# Mutating an antibody Fv against a bacterial amidohydrolase

A loop tyrosine, just after two glycines, was the landmark of this site on a bacterial amidohydrolase: four heavy-chain residues of the starting antibody touched it. All structures and effects here came from computation rather than experiment.

Target: MLGYDAHVHEVRSGVSGDDLRRVGEIAYEERMSYLGTLLSRRVAYVPYRTWVDKLLSASEDRRVELLHDGGYPYLFHARGEEIKSNFSTAGVSAIAALSNDTWYLVEAWDQS

Starting Fv: VH: QVQLVQSGAEVKKPGASVKVSCKGSGYTFKDHNIHWVRQAPGQRLEWIGEIAAKENYSKYNQKFKGRVTLTVDISASTAYMELSSLRSEDTAVYYCARKIYIDDKPSVIWGQGTLVTVSS VL: DVVMTQSPLSLPVTPGEPASISCRSSQSEDDGYFFIIINWYLQKPGQSPQLLIYGDSDRASGVPDRFSGSGSGTDFTLKISRVEAEDVGVYYCMQKDYFQNTFGQGTKVEIK

Computed backbone of the complex, before any changes:
Amino acid sequence: MLGYDAHVHEVRSGVSGDDLRRVGEIAYEERMSYLGTLLSRRVAYVPYRTWVDKLLSASEDRRVELLHDGGYPYLFHARGEEIKSNFSTAGVSAIAALSNDTWYLVEAWDQS
Amino acid sequence: QVQLVQSGAEVKKPGASVKVSCKGSGYTFKDHNIHWVRQAPGQRLEWIGEIAAKENYSKYNQKFKGRVTLTVDISASTAYMELSSLRSEDTAVYYCARKIYIDDKPSVIWGQGTLVTVSS
Amino acid sequence: DVVMTQSPLSLPVTPGEPASISCRSSQSEDDGYFFIIINWYLQKPGQSPQLLIYGDSDRASGVPDRFSGSGSGTDFTLKISRVEAEDVGVYYCMQKDYFQNTFGQGTKVEIK
């Protein structure tokens, strides 16, 4: 396994958790169009071999929401604190700059 | 050592189909995606698509959607690209490629290329 | 559809001099796209393409420090600080996004 490329996005104001959770009901072909109505900008990118193990563990503990399972792509809704914990070894300053209490969308693509 | 070995050159008439094979060796085939790229003589590189053997996932350049099908035979460690309704502008060398990492840095392994000639 | 436009299309260079190649995407993250990543490739005469720059600015395996990538929004640049004879060939930018990968036209670099 070659790891993941990870993208962290801001969520538009007024978007609810229920809006994000509906991504699981959206067919693959329409999912990213749907997310485009909910997300504003990419605030971080981790282009090296990275993993999502801590985000997955946090989702099992219900500290992180797993919106889509599997690496094409994984989608997480998570506070900056959880994102920093998962990607802390990547050395990416944009990750370190995330607000701990803000919820972001994490998009992680399998790099196989 | 990781290798991708492609099928031989093909000559086709307009309207026909072609199926190019790409056999992988030196690695666990199902754990890695195969990309397909073509290059017409003197022209730019053109990405065709990507297929993940293990996840039953594929992604296509919109230009080729409806004419291209990517498949995998895991037991034969072989990926296939089939292009239908061939036109003269489909004349190109077709490559398969695989991403690798060396010392935690990415690189790419390419097949040797398959010339497909479409002529009346 | 995405169009990647490279400039210049032909770049005669003198060994030891710097070189710069630009790449412009017809779309940006501001257009509602959730991510855009630029890779750079070199195709030397008679060879398969090789990856030079990954994730906008990171050098691929075995790529010397004289190559650097930068850019944001719609505009991206590959620089060679001191061109060597072995650097001749056609340079391609490629945009990765959720839907597909798109190569630019290529920039042919030749020794003057």

Residues labelled heavy or light belong to the antibody, numbered sequentially along each chain. The baseline means the best design so far.

## 1. Heavy Asp31Leu, light Phe35Asn and Phe99Glu

Predicted affinity came back sharply down. Originally, light Phe35 lay against target His7, Arg42 and Glu107, light Phe99 touched target Met32, and the heavy Asp31 backbone hydrogen-bonded to target Ser112. No reliable pose emerged, so blaming the two lost rings remained a guess.

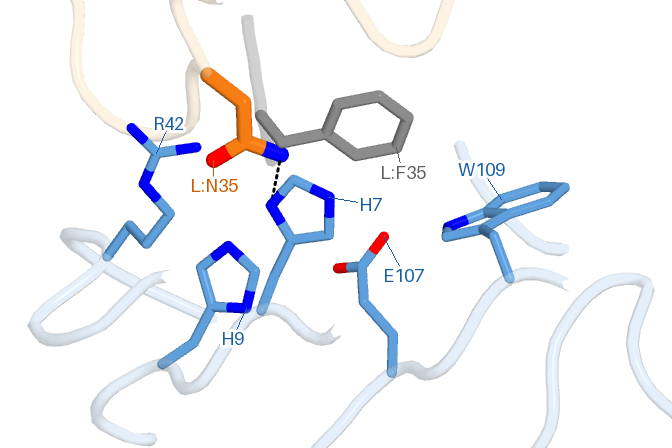
Light Phe35Asn, with the old side chain gray, the new orange, and target residues including His7, Arg42 and Glu107 blue. The close-ups each come from a single predicted structure, whose polar contacts are dashed; a bond that most other predictions lack is treated as absent in the text.

## 2. Heavy Asn33Asp, light Asp58Lys

This pair was predicted to be highly detrimental to binding. Heavy Asn33 had hydrogen-bonded to target Tyr72 and the Ser112 backbone, while light Asp58 grazed target Pro47. Aspartate lacks asparagine's donor group, a possible cause, but the variant could not be placed confidently.

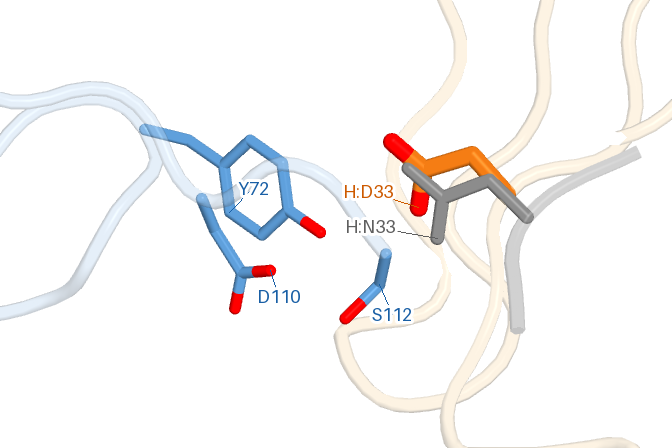
Heavy Asn33Asp, overlaid on the earlier pose, with target Tyr72, Asp110 and Ser112.

## 3. Heavy Asp104Gln and Lys105His, light Ile37Met

With these mutations, computed affinity fell steeply. Heavy Asp104 had paired with target Arg49, light Ile37 had rested against target His7 and Tyr45, and heavy Lys105 had no stable partner. Without a trustworthy pose, the cause stayed unresolved. The starting Fv remained the baseline.

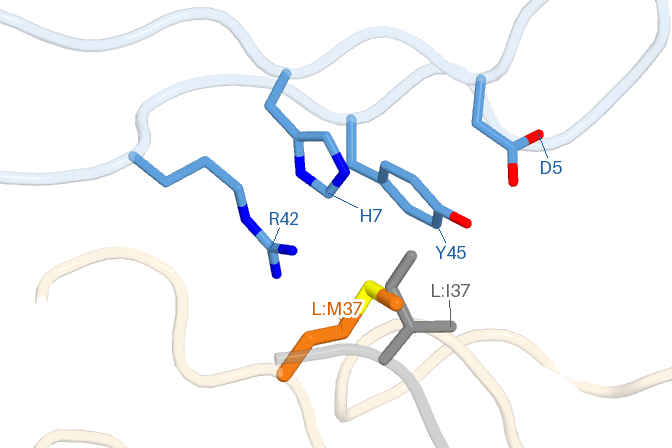
Light Ile37Met beside target His7 and Tyr45.

## 4. Heavy Glu55Tyr, Tyr101Val and Asp104Gly

Modelled engagement intensified, and this became the baseline. Heavy Glu55 had touched only target Tyr72; tyrosine added target Gly71 and Asp110, hydrogen-bonding to the latter. Heavy Lys54 also gained a salt bridge to that aspartate.

Heavy Val101 kept target Leu2 but released Arg49, and heavy Gly104 gave up the salt bridge to that arginine. Replacing an acid near target Asp110 plausibly outweighed those losses, though no mutation was isolated.

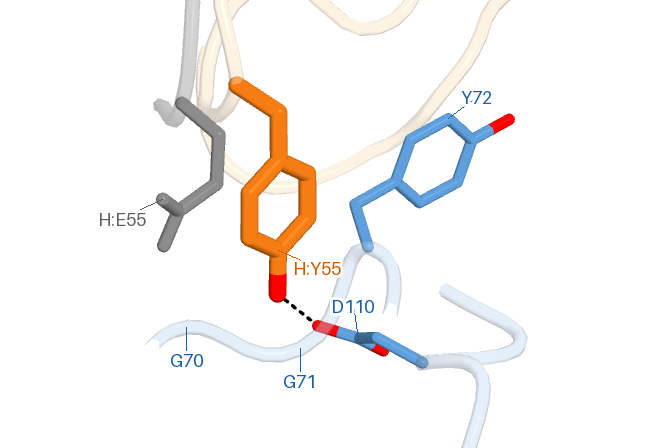
Heavy Glu55Tyr with target Gly71, Tyr72 and Asp110.

## 5. Light Glu29Gln and Asp58Glu

The complex was predicted to be more stable, so both mutations were kept. Light Glu58, one methylene longer, settled against target Pro47, which aspartate had only brushed. Light position 29 had no persistent contact in either the baseline or this variant. Two polar contacts disappeared elsewhere, leaving the gain only partly explained.

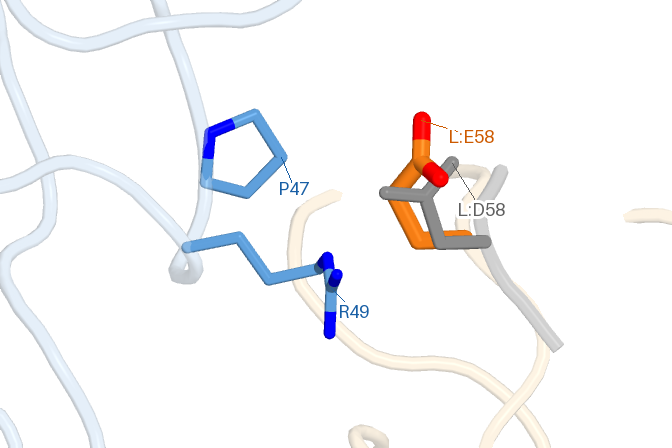
Light Asp58Glu near target Pro47 and Arg49.

## 6. Heavy Tyr55Phe and Ile100Phe, light Phe35Gln

This variant was a much weaker predicted binder than the baseline. Lacking the hydroxyl, heavy Phe55 lost target Asp110 and Gly71, retaining Tyr72. Light Gln35 hydrogen-bonded to target Arg42 but abandoned His7 and His9. Heavy position 100 skimmed target Leu2 either way, making the other two mutations likelier causes.

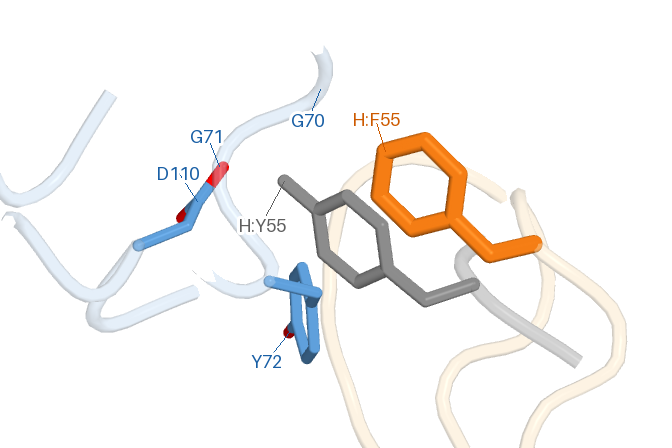
Heavy Tyr55Phe with target Gly71, Tyr72 and Asp110.

## 7. Heavy Val101Trp, light Gly32Thr and Phe35Lys

The affinity prediction was far down. Light Lys35 lost the ring's contacts with target His7 and His9 and put a positive charge beside target Arg42, probably repelling it. Light Thr32 lost glycine's faint contacts. Heavy Trp101 reached beyond target Leu2 to Tyr48 and Arg49 without rescuing the design.

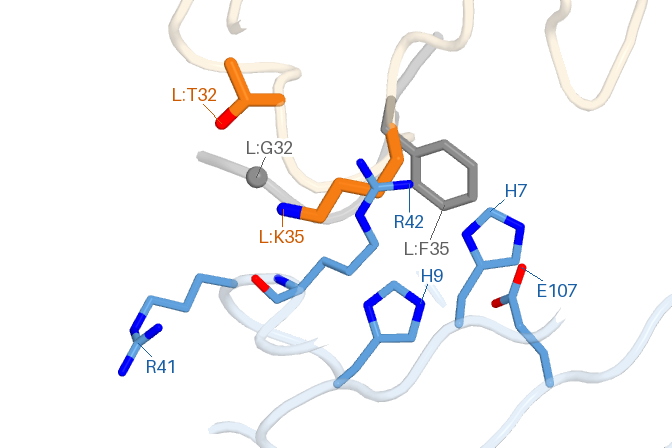
Light Phe35Lys and Gly32Thr with target His7, His9, Arg41 and Arg42.

## 8. Heavy Lys54His, light Asp31Glu and Gly32Gln

These mutations were expected to be detrimental to binding. Two salt bridges vanished: heavy Lys54 to target Asp110, and light Asp31 to target Arg12. None of the replacements held a steady contact. Histidine is mostly neutral, and glutamate apparently preserved the charge without the geometry.

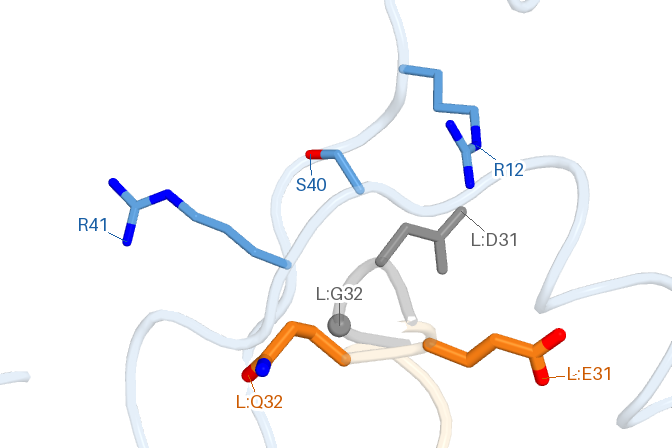
Light Gly32Gln and Asp31Glu near target Arg12, Ser40 and Arg41.

## 9. Heavy Val101Arg

With arginine introduced, predicted affinity held about steady, and the baseline kept valine. Both residues leaned on target Leu2, suggesting that arginine's aliphatic stem could stand in for a small hydrophobic side chain.

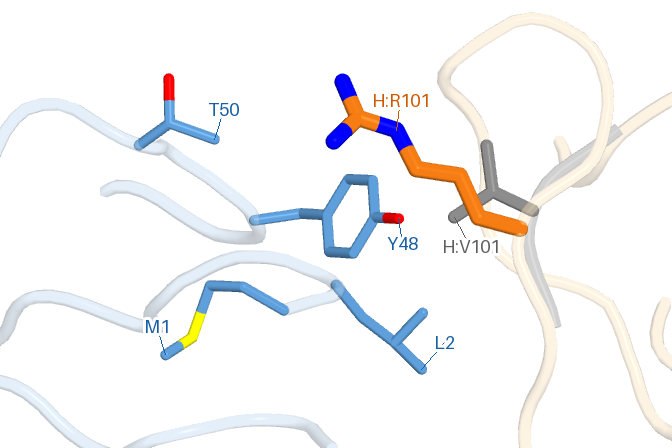
Heavy Val101Arg beside target Leu2 and Tyr48.

## 10. Heavy Gly104Asp, light Lys96Gln

Computed engagement persisted essentially unchanged, and neither mutation was kept. Heavy Asp104 restored the salt bridge to target Arg49, replacing a backbone hydrogen bond that glycine had by then formed, perhaps an even trade. Light position 96 only grazed target Gln111 before and after.

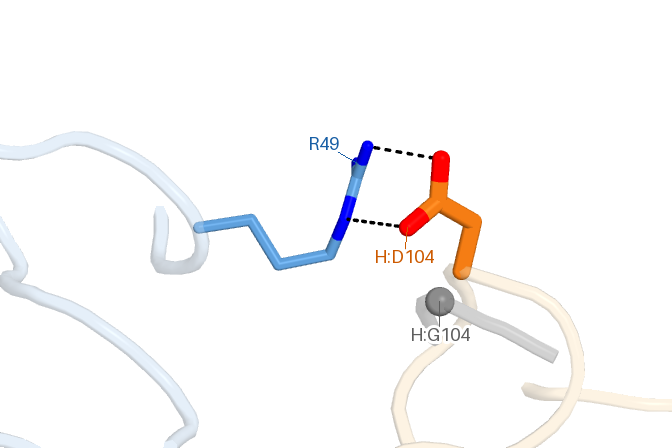
Heavy Gly104Asp with target Arg49.

## 11. Heavy Ile100Ser

The modelled complex became more stable, and serine joined the baseline. Isoleucine had scarcely touched target Leu2, and serine merely brushed Leu2 and Tyr48. Elsewhere, heavy His32 gained packing against target Leu2 and Ser112, and heavy Tyr55 bonded to the target Gly70 backbone, although heavy Asn33 lost a hydrogen bond. The smaller residue may have let neighbouring loops settle.

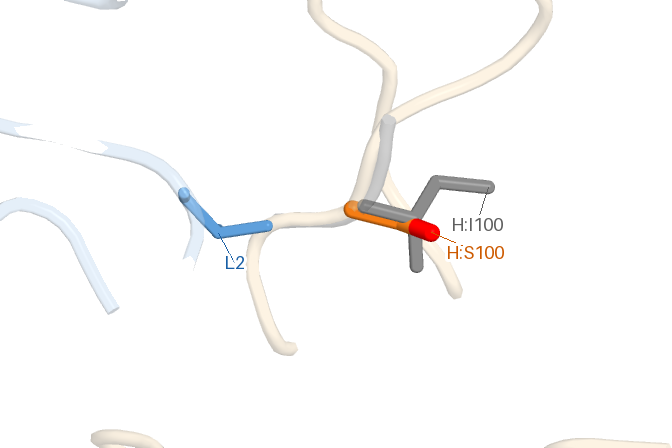
Heavy Ile100Ser near target Leu2.

## 12. Heavy Tyr57Lys, light Tyr98Arg and Asn101Arg

This variant was a stronger predicted binder and became the baseline. Light Arg98 preserved packing against target Met32 and Trp109 while exchanging a hydrogen bond to target Glu107 for a salt bridge. Heavy Lys57 retained target Tyr28 and Tyr72 but lost Glu29; light Arg101 found no lasting partner. Light Asp30 also paired with target Arg42. Better charge matching may have helped, but the credit could not be divided.

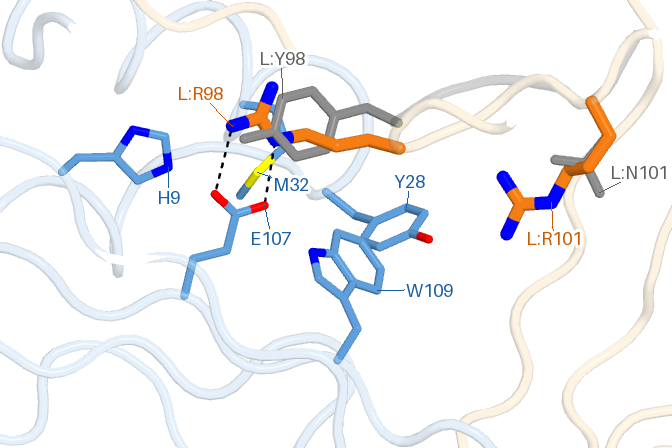
Light Tyr98Arg and Asn101Arg with target Met32, Glu107 and Trp109.

## 13. Heavy Ser100Gly, light Tyr33Arg and Gly55Gln

Predicted affinity was sharply down. Light Tyr33 had nestled among target His9, Met32, Leu35, Gly36 and Leu39, hydrogen-bonding to Glu107. In a shifted pose, arginine instead paired with target Glu10, close to the positive Arg41. Vacating that largely hydrophobic patch probably hurt. Heavy Gly100 also lost a backbone bond to target Tyr48, while light Gln55 pressed against target Pro47 and Tyr48.

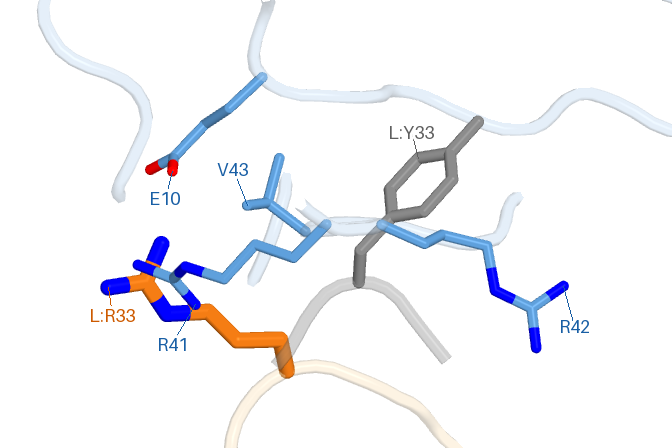
Light Tyr33Arg, with the old binder overlaid on the new pose, near target Glu10, Arg41 and Val43.

## 14. Heavy Asp31Pro, light Gly55Ala and Arg98Asn

This set was predicted to harm binding and was dropped. Light Asn98, short and neutral, lost the salt bridge to target Glu107 and most contact with Met32 and Trp109, the likeliest explanation. Light Ala55 added packing against target Tyr45 and Pro47, while heavy position 31 still just skimmed target Ser112.

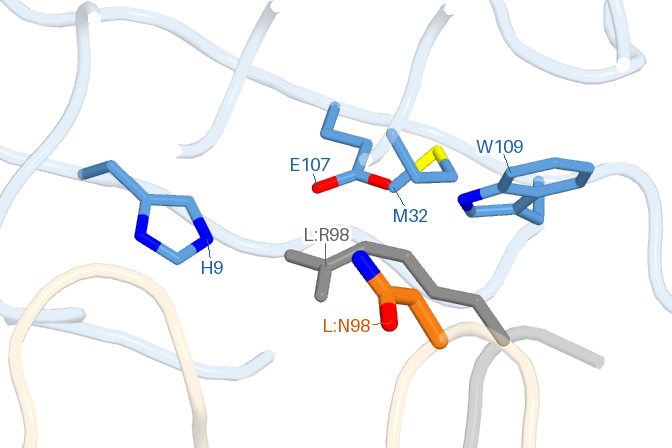
Light Arg98Asn with target Met32, Glu107 and Trp109.

## What the predictions favored

Design 12 was the best overall, with far better predicted binding than the start. It carried heavy Glu55Tyr, Tyr57Lys, Ile100Ser, Tyr101Val and Asp104Gly, plus light Glu29Gln, Asp58Glu, Tyr98Arg and Asn101Arg.

Final Fv: VH: QVQLVQSGAEVKKPGASVKVSCKGSGYTFKDHNIHWVRQAPGQRLEWIGEIAAKYNKSKYNQKFKGRVTLTVDISASTAYMELSSLRSEDTAVYYCARKSVIDGKPSVIWGQGTLVTVSS VL: DVVMTQSPLSLPVTPGEPASISCRSSQSQDDGYFFIIINWYLQKPGQSPQLLIYGDSERASGVPDRFSGSGSGTDFTLKISRVEAEDVGVYYCMQKDRFQRTFGQGTKVEIK

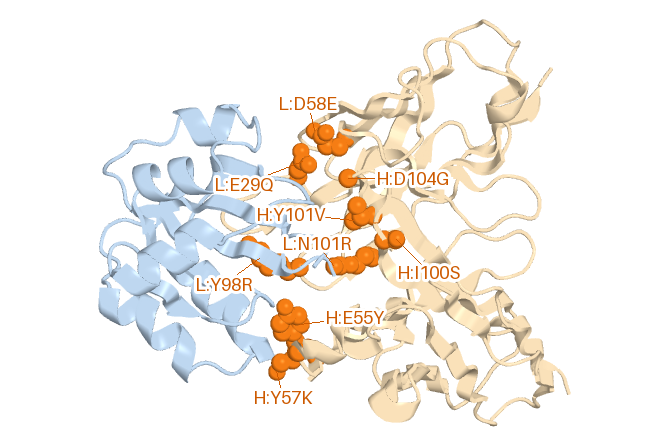
The final complex, target pale blue and binder pale orange, with side chains differing from the start as orange spheres.

Most mutations came in groups, so these preferences were largely inferred. Around target Tyr72, Asp110 and Ser112, the predictions favored hydrogen-bond donors: an amide at heavy 33, lysine at heavy 54 and tyrosine at heavy 55. The target's histidines and neighbouring helix suited aromatics at light 33 and 35, while target Glu107 and Trp109 suited a long cation at light 98. Serine beat isoleucine at heavy 100, whereas heavy 101 and 104 tolerated alternatives.

The changes to avoid were replacing those light-chain rings with polar or charged residues, placing cations beside target Arg41 or Arg42, and removing the groups that reached target Glu107 and Asp110.